# Shaping a nanobody against ribosomal protein L35Ae

The target, 50S ribosomal protein L35Ae from Nitrososphaerota: MLRGFISSKRYKTSGKNKAVREYIVSFPGIDSVDKARLLIGKHVEYRDGDLKIKGSIIATHGVRGKVRVRFRKGLPGELDPTKVFLQLNGDLIRSLQLETPSS

The starting nanobody: EVQLVESGGGLVQPGGSLRLSCAASGFTGRIEFMGWFRQAPGQEREFVALINWSNGGTDYEDSAKGRFTISRDNAKNTVYLQMNSLKPEDTGVYFCAAFISDYSDGEADFYWGQGTQVTVSS

Predicted starting complex, target first:
């Protein structure tokens, strides 16, 4: 389980409602475009208390490993930016090189 | 450039205590959060604790609750982790992390220290 941090709200290309459900998210350990690209298509969930809002990673953002996330619903105005969660599997962990060598 | 300098790691016996500190410097923006992550050999980097820089709010991974306390000194741009009742499973490299927004675009990015080793062994 990887915890994501909302870096910014994605504002519009044209100033309209599309940005309401889109956010720029940074995941610890995901620090390059190559790693971020492996996350495209993965599902995430905003979780704050009983509130759960599902979303997906739809694109990379910038060169430091950030991603653009589109949620099924707009997040609350007073959101906790530390509460985005991505489930990892073993193949993804190895591809992202998130584990240190055991020695 | 942004620098995070950790200190306070070491070797302790089970049940012992350590206090980690991490000072941030060289940034041209605002600290949003600081916190601690740890990584054991062969494992992924794991969230341990964070503190909201503006309001002091804290959050902990379940295994740290009741044993670890995160705190800050805003004037020194320094975060602390008091670790009590240490267990062998707490062994790993502890990384300071800072989530710092840039003045120019308002986007926040992670910055990491080089890590400090914590070893809990009898």
């Amino acid at each position: 389980m990887l915890r994501g941090f909302i870096s910014s709200k994605r504002y519009k290309t044209s100033g309209k409602n599309k940005a309401v459900r889109e956010y720029i998210v940074s995941f610890p350990g995901i620090d390059s475009v190559d790693k971020a690209r492996l996350l495209i298509g993965k599902h995430v969930e905003y979780r704050d208390g009983d509130l759960k809002i599902k979303g997906s990673i739809i694109a990379t953002h910038g060169v430091r490993g950030k991603v653009r996330v589109r949620f099924r619903k707009g997040l609350p105005g007073e959101l906790d930016p530390t509460k985005v969660f991505l489930q990892l599997n073993g193949d993804l962990i190895r591809s992202l090189q998130l584990e240190t060598p055991s020695s | 450039e942004v620098q995070l300098v950790e200190s306070g790691g070491g070797l302790v016996q089970p049940g012992g205590s350590l206090r980690l500190s991490c000072a941030a410097s060289g940034f041209t923006g605002r600290i949003e959060f600081m916190g601690w992550f740890r990584q054991a050999p062969g494992q992924e980097r794991e969230f341990v604790a964070l503190i909201n820089w503006s309001n002091g709010g804290t959050d902990y991974e379940d295994s740290a609750k009741g044993r670890f306390t995160i705190s800050r000194d805003n004037a020194k741009n320094t975060v602390y982790l008091q670790m009590n009742s240490l267990k062998p499973e707490d062994t790993g490299v502890y990384f300071c992390a800072a989530f710092i927004s840039d003045y120019s675009d308002g986007e926040a990015d992670f910055y990491w220290g080089q890590g400090t080793q914590v070893t809990v062994s009898s």

The site centres on a target strand running through Phe5, Ile6 and Ser7. Nearby loops offer Pro28, Pro81 and Thr82 for packing, while Arg3, Arg64, Lys66 and Lys83 supply positive charge. The nanobody meets this surface with its framework and all three CDR loops. Numbering is sequential along each chain and follows no antibody scheme.

All structures and binding effects here are computed estimates that only experiment could confirm. Each candidate is compared with the current lead, initially the starting nanobody.

## The CDR3 loop and the charged margins

The first candidate carries G106Q, at a CDR3 glycine that only grazes target Ser7. With it in place, the target is predicted to be engaged less well than by the current lead. The glutamine merely brushes target Ser7, Lys9 and Arg10, while binder Glu107 stops packing against target His61, which may explain the loss.

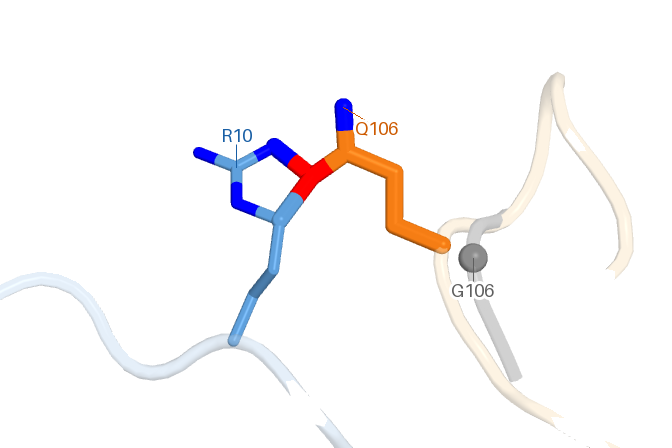
G106Q near target Arg10, with the old side chain in gray, the new one in orange and target residues in blue. Throughout, dashed lines are the polar contacts of just the one model drawn; only those that persist from model to model count as bonds in the text.

D59Y replaces a CDR2 aspartate that forms salt bridges with target Arg3 and Lys83. It is expected to weaken binding greatly, and no reliable bound structure emerges. A bulky, neutral ring probably cannot stand in for that charge pairing.

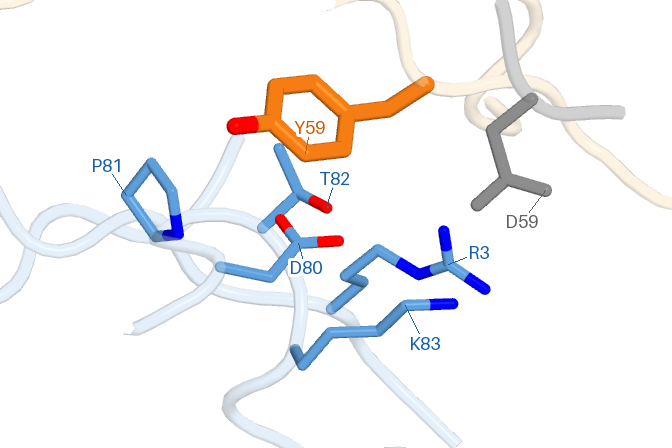
D59Y with target Arg3, Asp80, Pro81, Thr82 and Lys83.

A108I enlarges a CDR3 alanine whose backbone hydrogen-bonds to that of target Ser7. If it is introduced, predicted binding falls sharply. The binder cannot be placed with confidence, perhaps because a branched side chain hinders the close approach of the backbones.

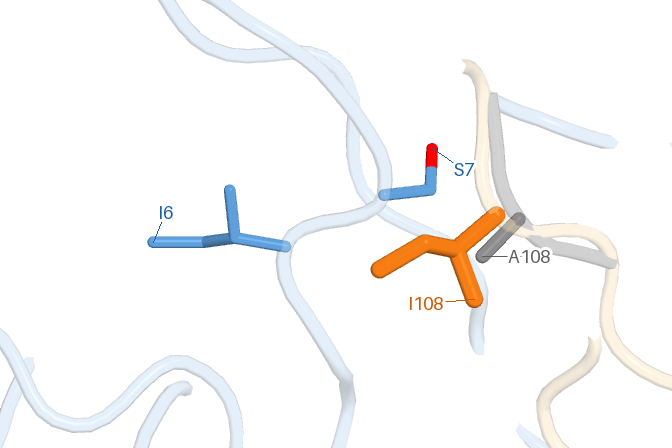
A108I beside target Ile6 and Ser7.

F33Y, D59T, F110R and Y111D come together. Binder Phe33 rests on target Pro81 and Thr82, Asp59 holds its salt bridges, Phe110 covers target Phe5, Ser26 and Pro28, and Tyr111 skims target Arg64. Carrying all four, the nanobody is predicted to be a far weaker binder, with no dependable pose. Lost charge pairing and an arginine on a largely nonpolar patch are plausible causes, though neither is isolated.

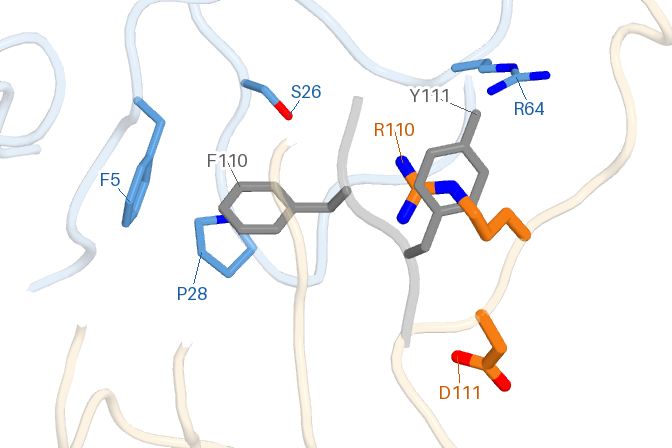
F110R and Y111D laid onto the lead's pose, with target Phe5, Ser26, Pro28 and Arg64.

E107D shortens a CDR3 glutamate that packs against and hydrogen-bonds to target His61 and pairs with target Lys66. With aspartate in place, modelled engagement is far worse and the pose is uncertain. The charge is unchanged, so reach or loop conformation probably matters.

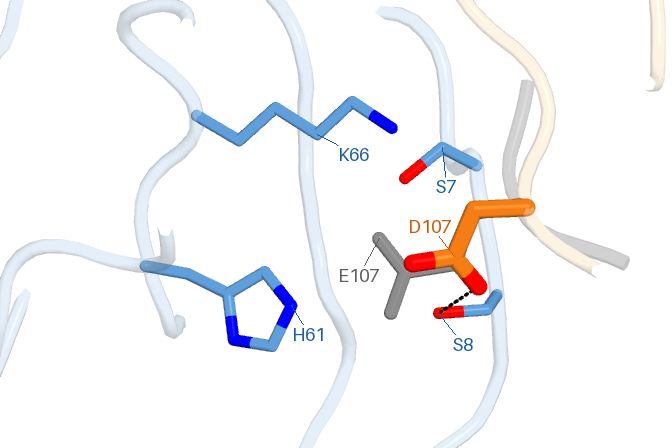
E107D with target Ser7, Ser8, His61 and Lys66.

The next candidate combines F33L, F99L, E107L and F110Y. Besides revisiting three contacts, it alters binder Phe99, which lies against target Phe5, Ile6, Ser7 and Ser26. The set is expected to weaken binding severely and yields no trustworthy complex. Reshaping so much packing while removing an acid may be too disruptive, but the effects cannot be separated.

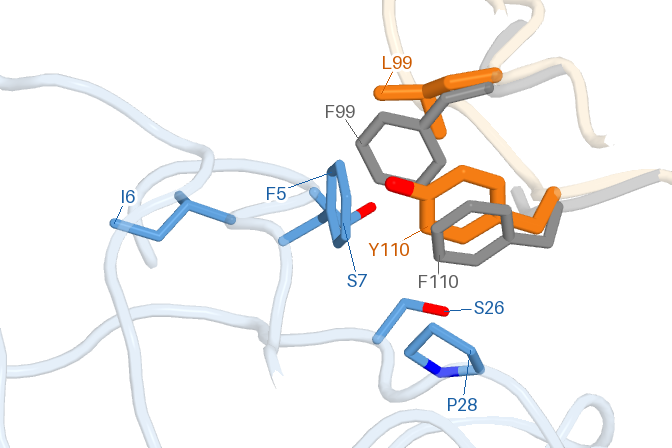
F110Y and F99L laid onto the lead's pose, with target Phe5, Ile6, Ser7, Ser26 and Pro28.

D109S removes a CDR3 carboxylate that forms salt bridges with target Arg64 and Lys66. If it is introduced, binding is predicted to improve, and this candidate becomes the current lead. Serine hydrogen-bonds to the same partners, suggesting that a small polar group can serve here without a charge.

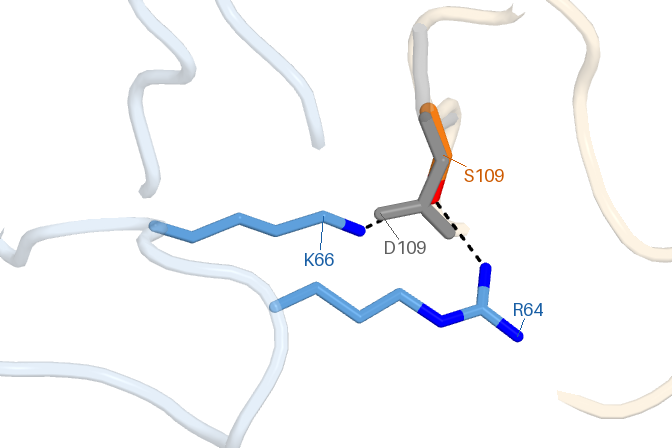
D109S with target Arg64 and Lys66.

G106Q returns on the Ser109 lead, where the glycine still just brushes target Ser7. Carrying it, the nanobody is again computed to bind more weakly. The glutamine finds no firm partner, and binder Phe99, Glu107 and Ala108 lose contacts with target Ser26, His61 and Ser7, respectively. Replacing glycine may shift the loop.

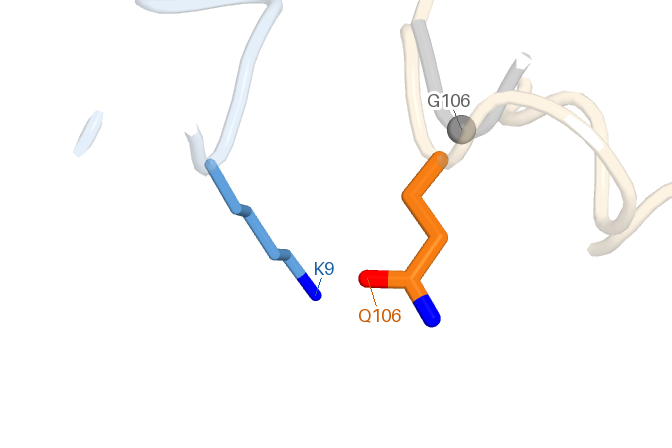
G106Q near target Lys9.

S54A, E107S, A108I and S109D are then combined. Binder Ser54, in CDR2, has no steady contact, whereas the three CDR3 residues hold target Ser7, His61, Arg64 and Lys66. With these substitutions, predicted engagement is far poorer and no pose is secure. A108I, damaging alone earlier, is a likely contributor.

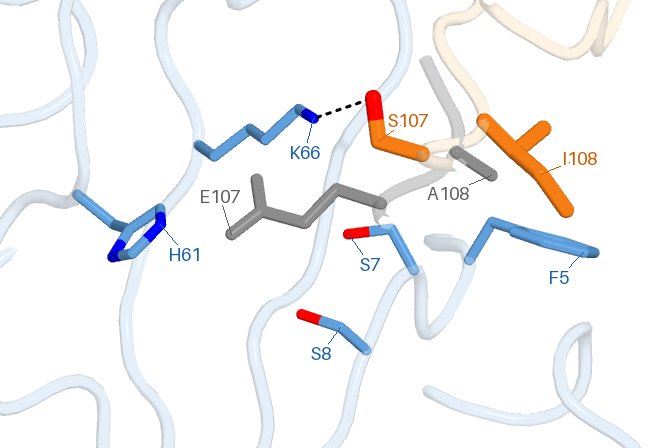
A108I and E107S with target Phe5, Ser7, Ser8, His61 and Lys66.

## The surface around target Phe5

F33Y adds a hydroxyl to the CDR1 ring resting on target Pro81 and Thr82. It is expected to leave binding about as it is, so the lead stays. Tyrosine keeps that packing and reaches target Phe5, which binder Phe37 releases, while binder Tyr111 gains a hydrogen bond to target Arg64. These changes may roughly cancel.

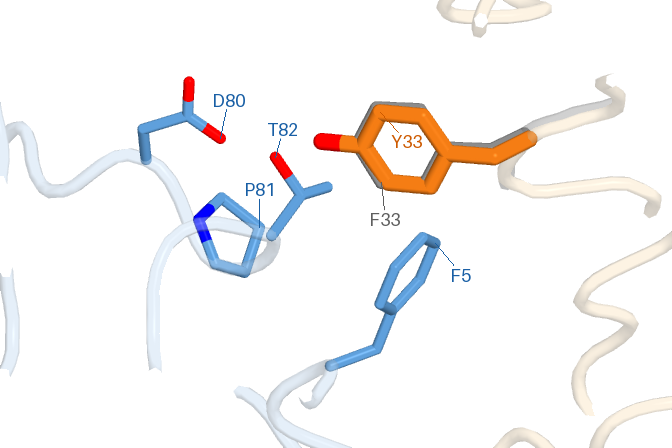
F33Y with target Phe5, Asp80, Pro81 and Thr82.

F99Y adds a hydroxyl to the CDR3 ring lying on target Phe5, Ile6, Ser7 and Ser26. If it is introduced into this lead, predicted binding drops steeply, leaving no credible pose. In these surroundings the hydroxyl may lack room or a partner.

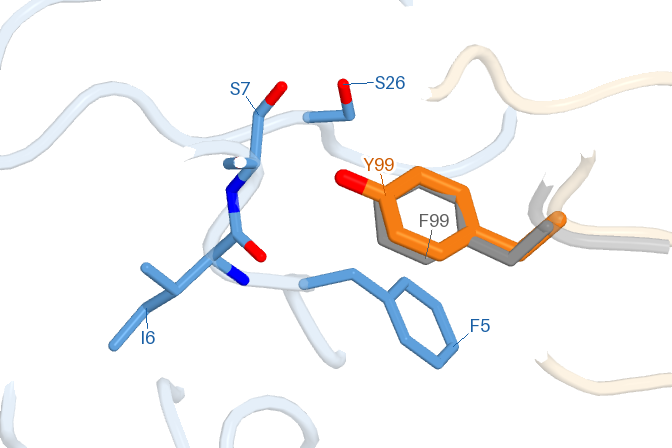
F99Y with target Phe5, Ile6, Ser7 and Ser26.

Another candidate joins F33Y, G106Q, S109D and F110L. In that order, the old residues touch the target at Pro81 and Thr82; faintly at Ser7; at Arg64 and Lys66; and at Phe5, Ser26 and Pro28. Carrying the set, the nanobody is predicted to be a stronger binder, and all four substitutions pass into the current lead.

Binder Tyr33 keeps its packing, Gln106 forms a backbone hydrogen bond with target Lys9, Asp109 pairs with target Lys66, and Leu110 retains only target Phe5. Framework Glu44 now meets target Met1 and Leu2, and framework Arg45 meets target Pro28. Meanwhile binder Glu107 leaves target His61, and binder Phe99 leaves target Ser26. The nanobody appears to settle differently, though no single substitution can take the credit.

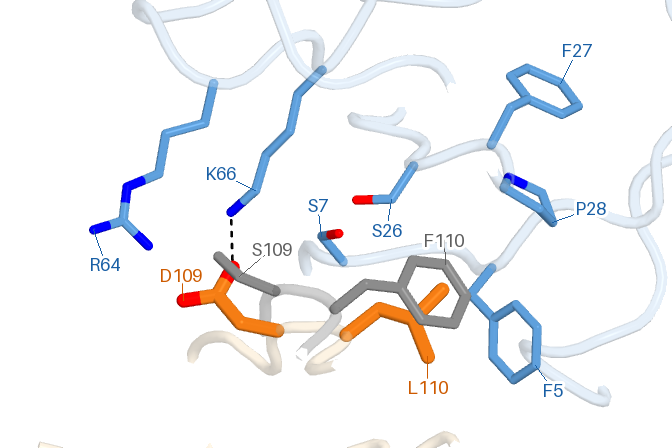
F110L and S109D with target residues including Phe5, Pro28, Arg64 and Lys66.

L110V and Y111G shrink a binder leucine resting on target Phe5 and a tyrosine with no lasting target contact. With both in place, modelled engagement improves, and both are kept. Valine still meets target Phe5, glycine finds no steady partner, and binder Ala108 loses some hydrogen bonding to target Ser7 while keeping its backbone pairing. These contacts do not explain the gain.

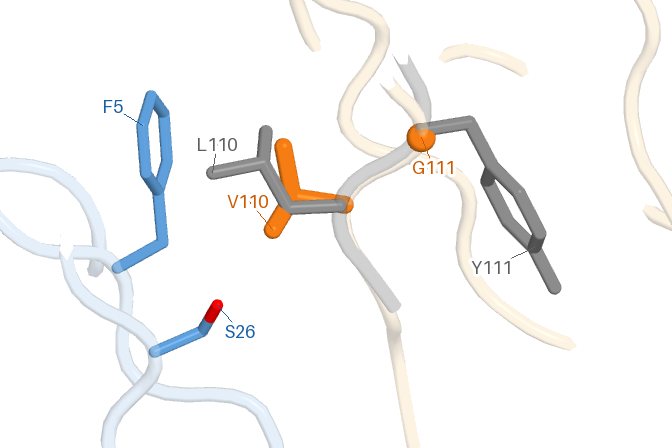
L110V and Y111G with target Phe5 and Ser26.

## Along the target strand and the Pro81 loop

Y33F, E107D, A108G and V110F form the next set. Binder Tyr33 sits on target Pro81 and Thr82, Glu107 now only skims target Ser7, Ala108 pairs with that serine's backbone, and Val110 meets target Phe5. The set is expected to weaken binding greatly, and no reliable complex is found. Glycine may loosen the loop, or the restored ring at 110 may no longer fit.

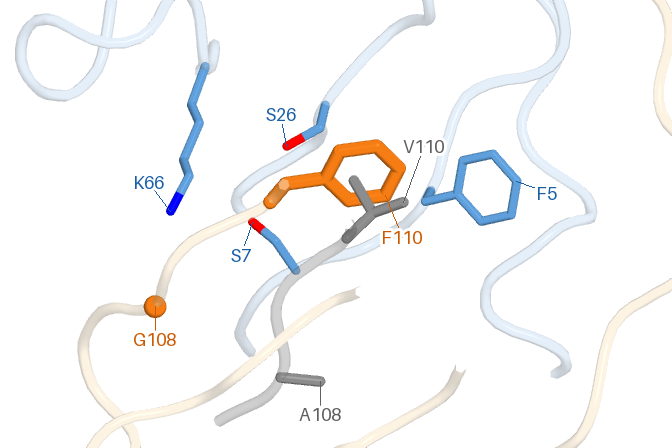
V110F and A108G with target Phe5, Ser7, Ser26 and Lys66.

Q106E puts a charge on a CDR3 residue that by now only brushes target Lys9. If it is introduced, binding is predicted to weaken. The glutamate grazes target Ser8 and forms no salt bridge, but such light contacts offer no clear explanation.

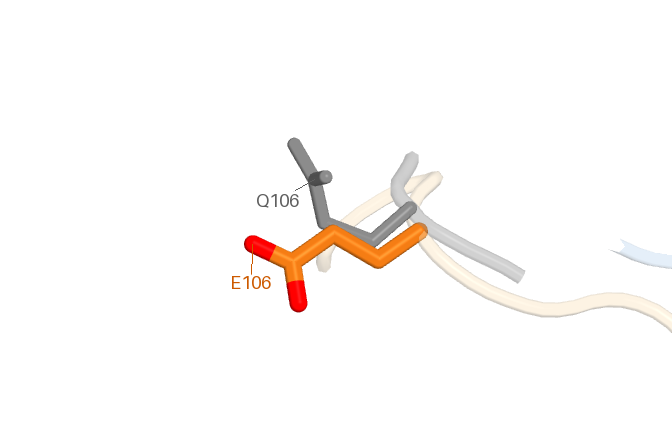
Q106E, with no target residue close enough to be drawn.

F99Y is tried on the current lead, where the phenylalanine contacts target Phe5, Ile6 and Pro81. Carrying it, the nanobody is computed to bind more strongly, and the substitution is kept. The ring stays against target Phe5 and Pro81, and the tyrosine hydrogen-bonds to the backbone of target Ile6. The intervening substitutions have probably repositioned the ring so that its hydroxyl can find a partner.

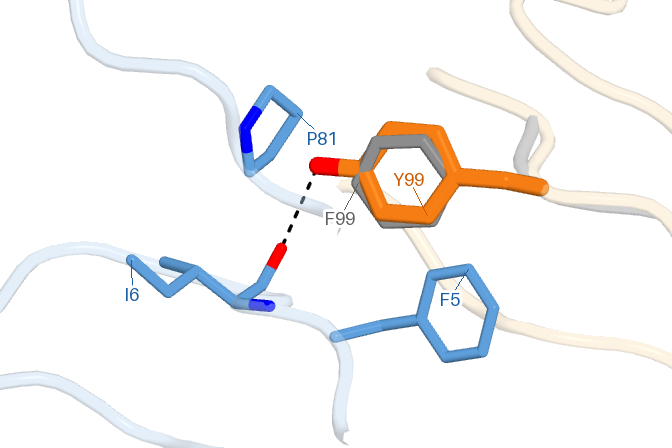
F99Y with target Phe5, Ile6 and Pro81.

E107L and A108Y replace the binder glutamate that skims target Ser7 and the alanine paired with that serine's backbone. With both in place, predicted engagement is far worse. Yet Tyr108 keeps the backbone bond and packs against target Ser7, while Leu107 brushes target Ser7 and Ser8. The contacts leave the loss unexplained, though loop strain or the missing negative charge could contribute.

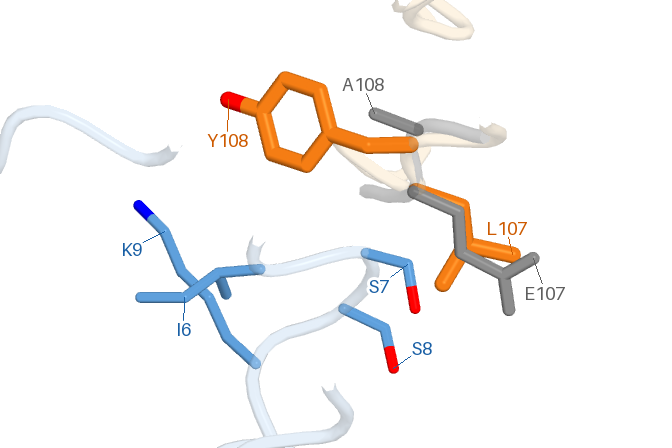
A108Y and E107L with target Ile6, Ser7, Ser8 and Lys9.

Y33G removes the CDR1 ring that covers target Pro81 and Thr82. It is expected to weaken binding drastically, and the binder's placement becomes uncertain. Since phenylalanine and tyrosine perform alike in the earlier comparison, the ring is probably what counts.

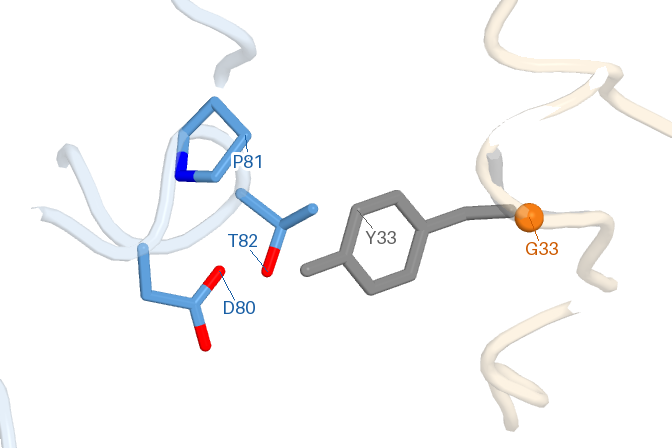
Y33G laid onto the lead's pose, with target Asp80, Pro81 and Thr82.

## The interface as a whole

The best design carries F33Y, F99Y, G106Q, F110V and Y111G relative to the start. It is predicted to bind far better than the starting nanobody, through a confidently modelled interface.

Its sequence: EVQLVESGGGLVQPGGSLRLSCAASGFTGRIEYMGWFRQAPGQEREFVALINWSNGGTDYEDSAKGRFTISRDNAKNTVYLQMNSLKPEDTGVYFCAAYISDYSDQEADVGWGQGTQVTVSS

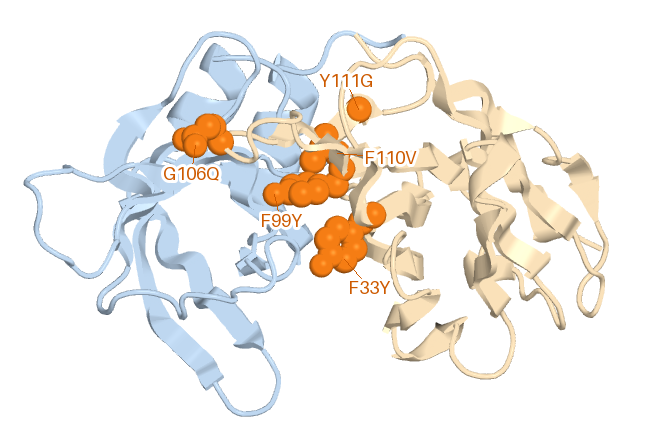
The whole final complex, with the target in pale blue, the binder in pale orange and side chains that differ from the start as orange spheres.

The predictions favor nonpolar cover for target Phe5 and Pro28, supplied by binder Phe37, Leu50, Tyr99, Val110 and Trp112, and an aromatic ring at binder position 33 over target Pro81 and Thr82. Around that core, they favor binder Asp59 facing target Arg3, Ala108 pairing backbones with target Ser7, and a short polar or acidic residue at 109 facing target Lys66.

Some preferences depend on context. Binder Gln106 is accepted only in combination, and Tyr99 helps only in the remodelled lead, which includes smaller residues at 110 and 111. The predictions argue against stripping the ring from binder position 33 or putting glutamate at 106. They also disfavor every candidate that replaces binder Asp59, Glu107 or Ala108, even where Glu107 makes little contact with the target.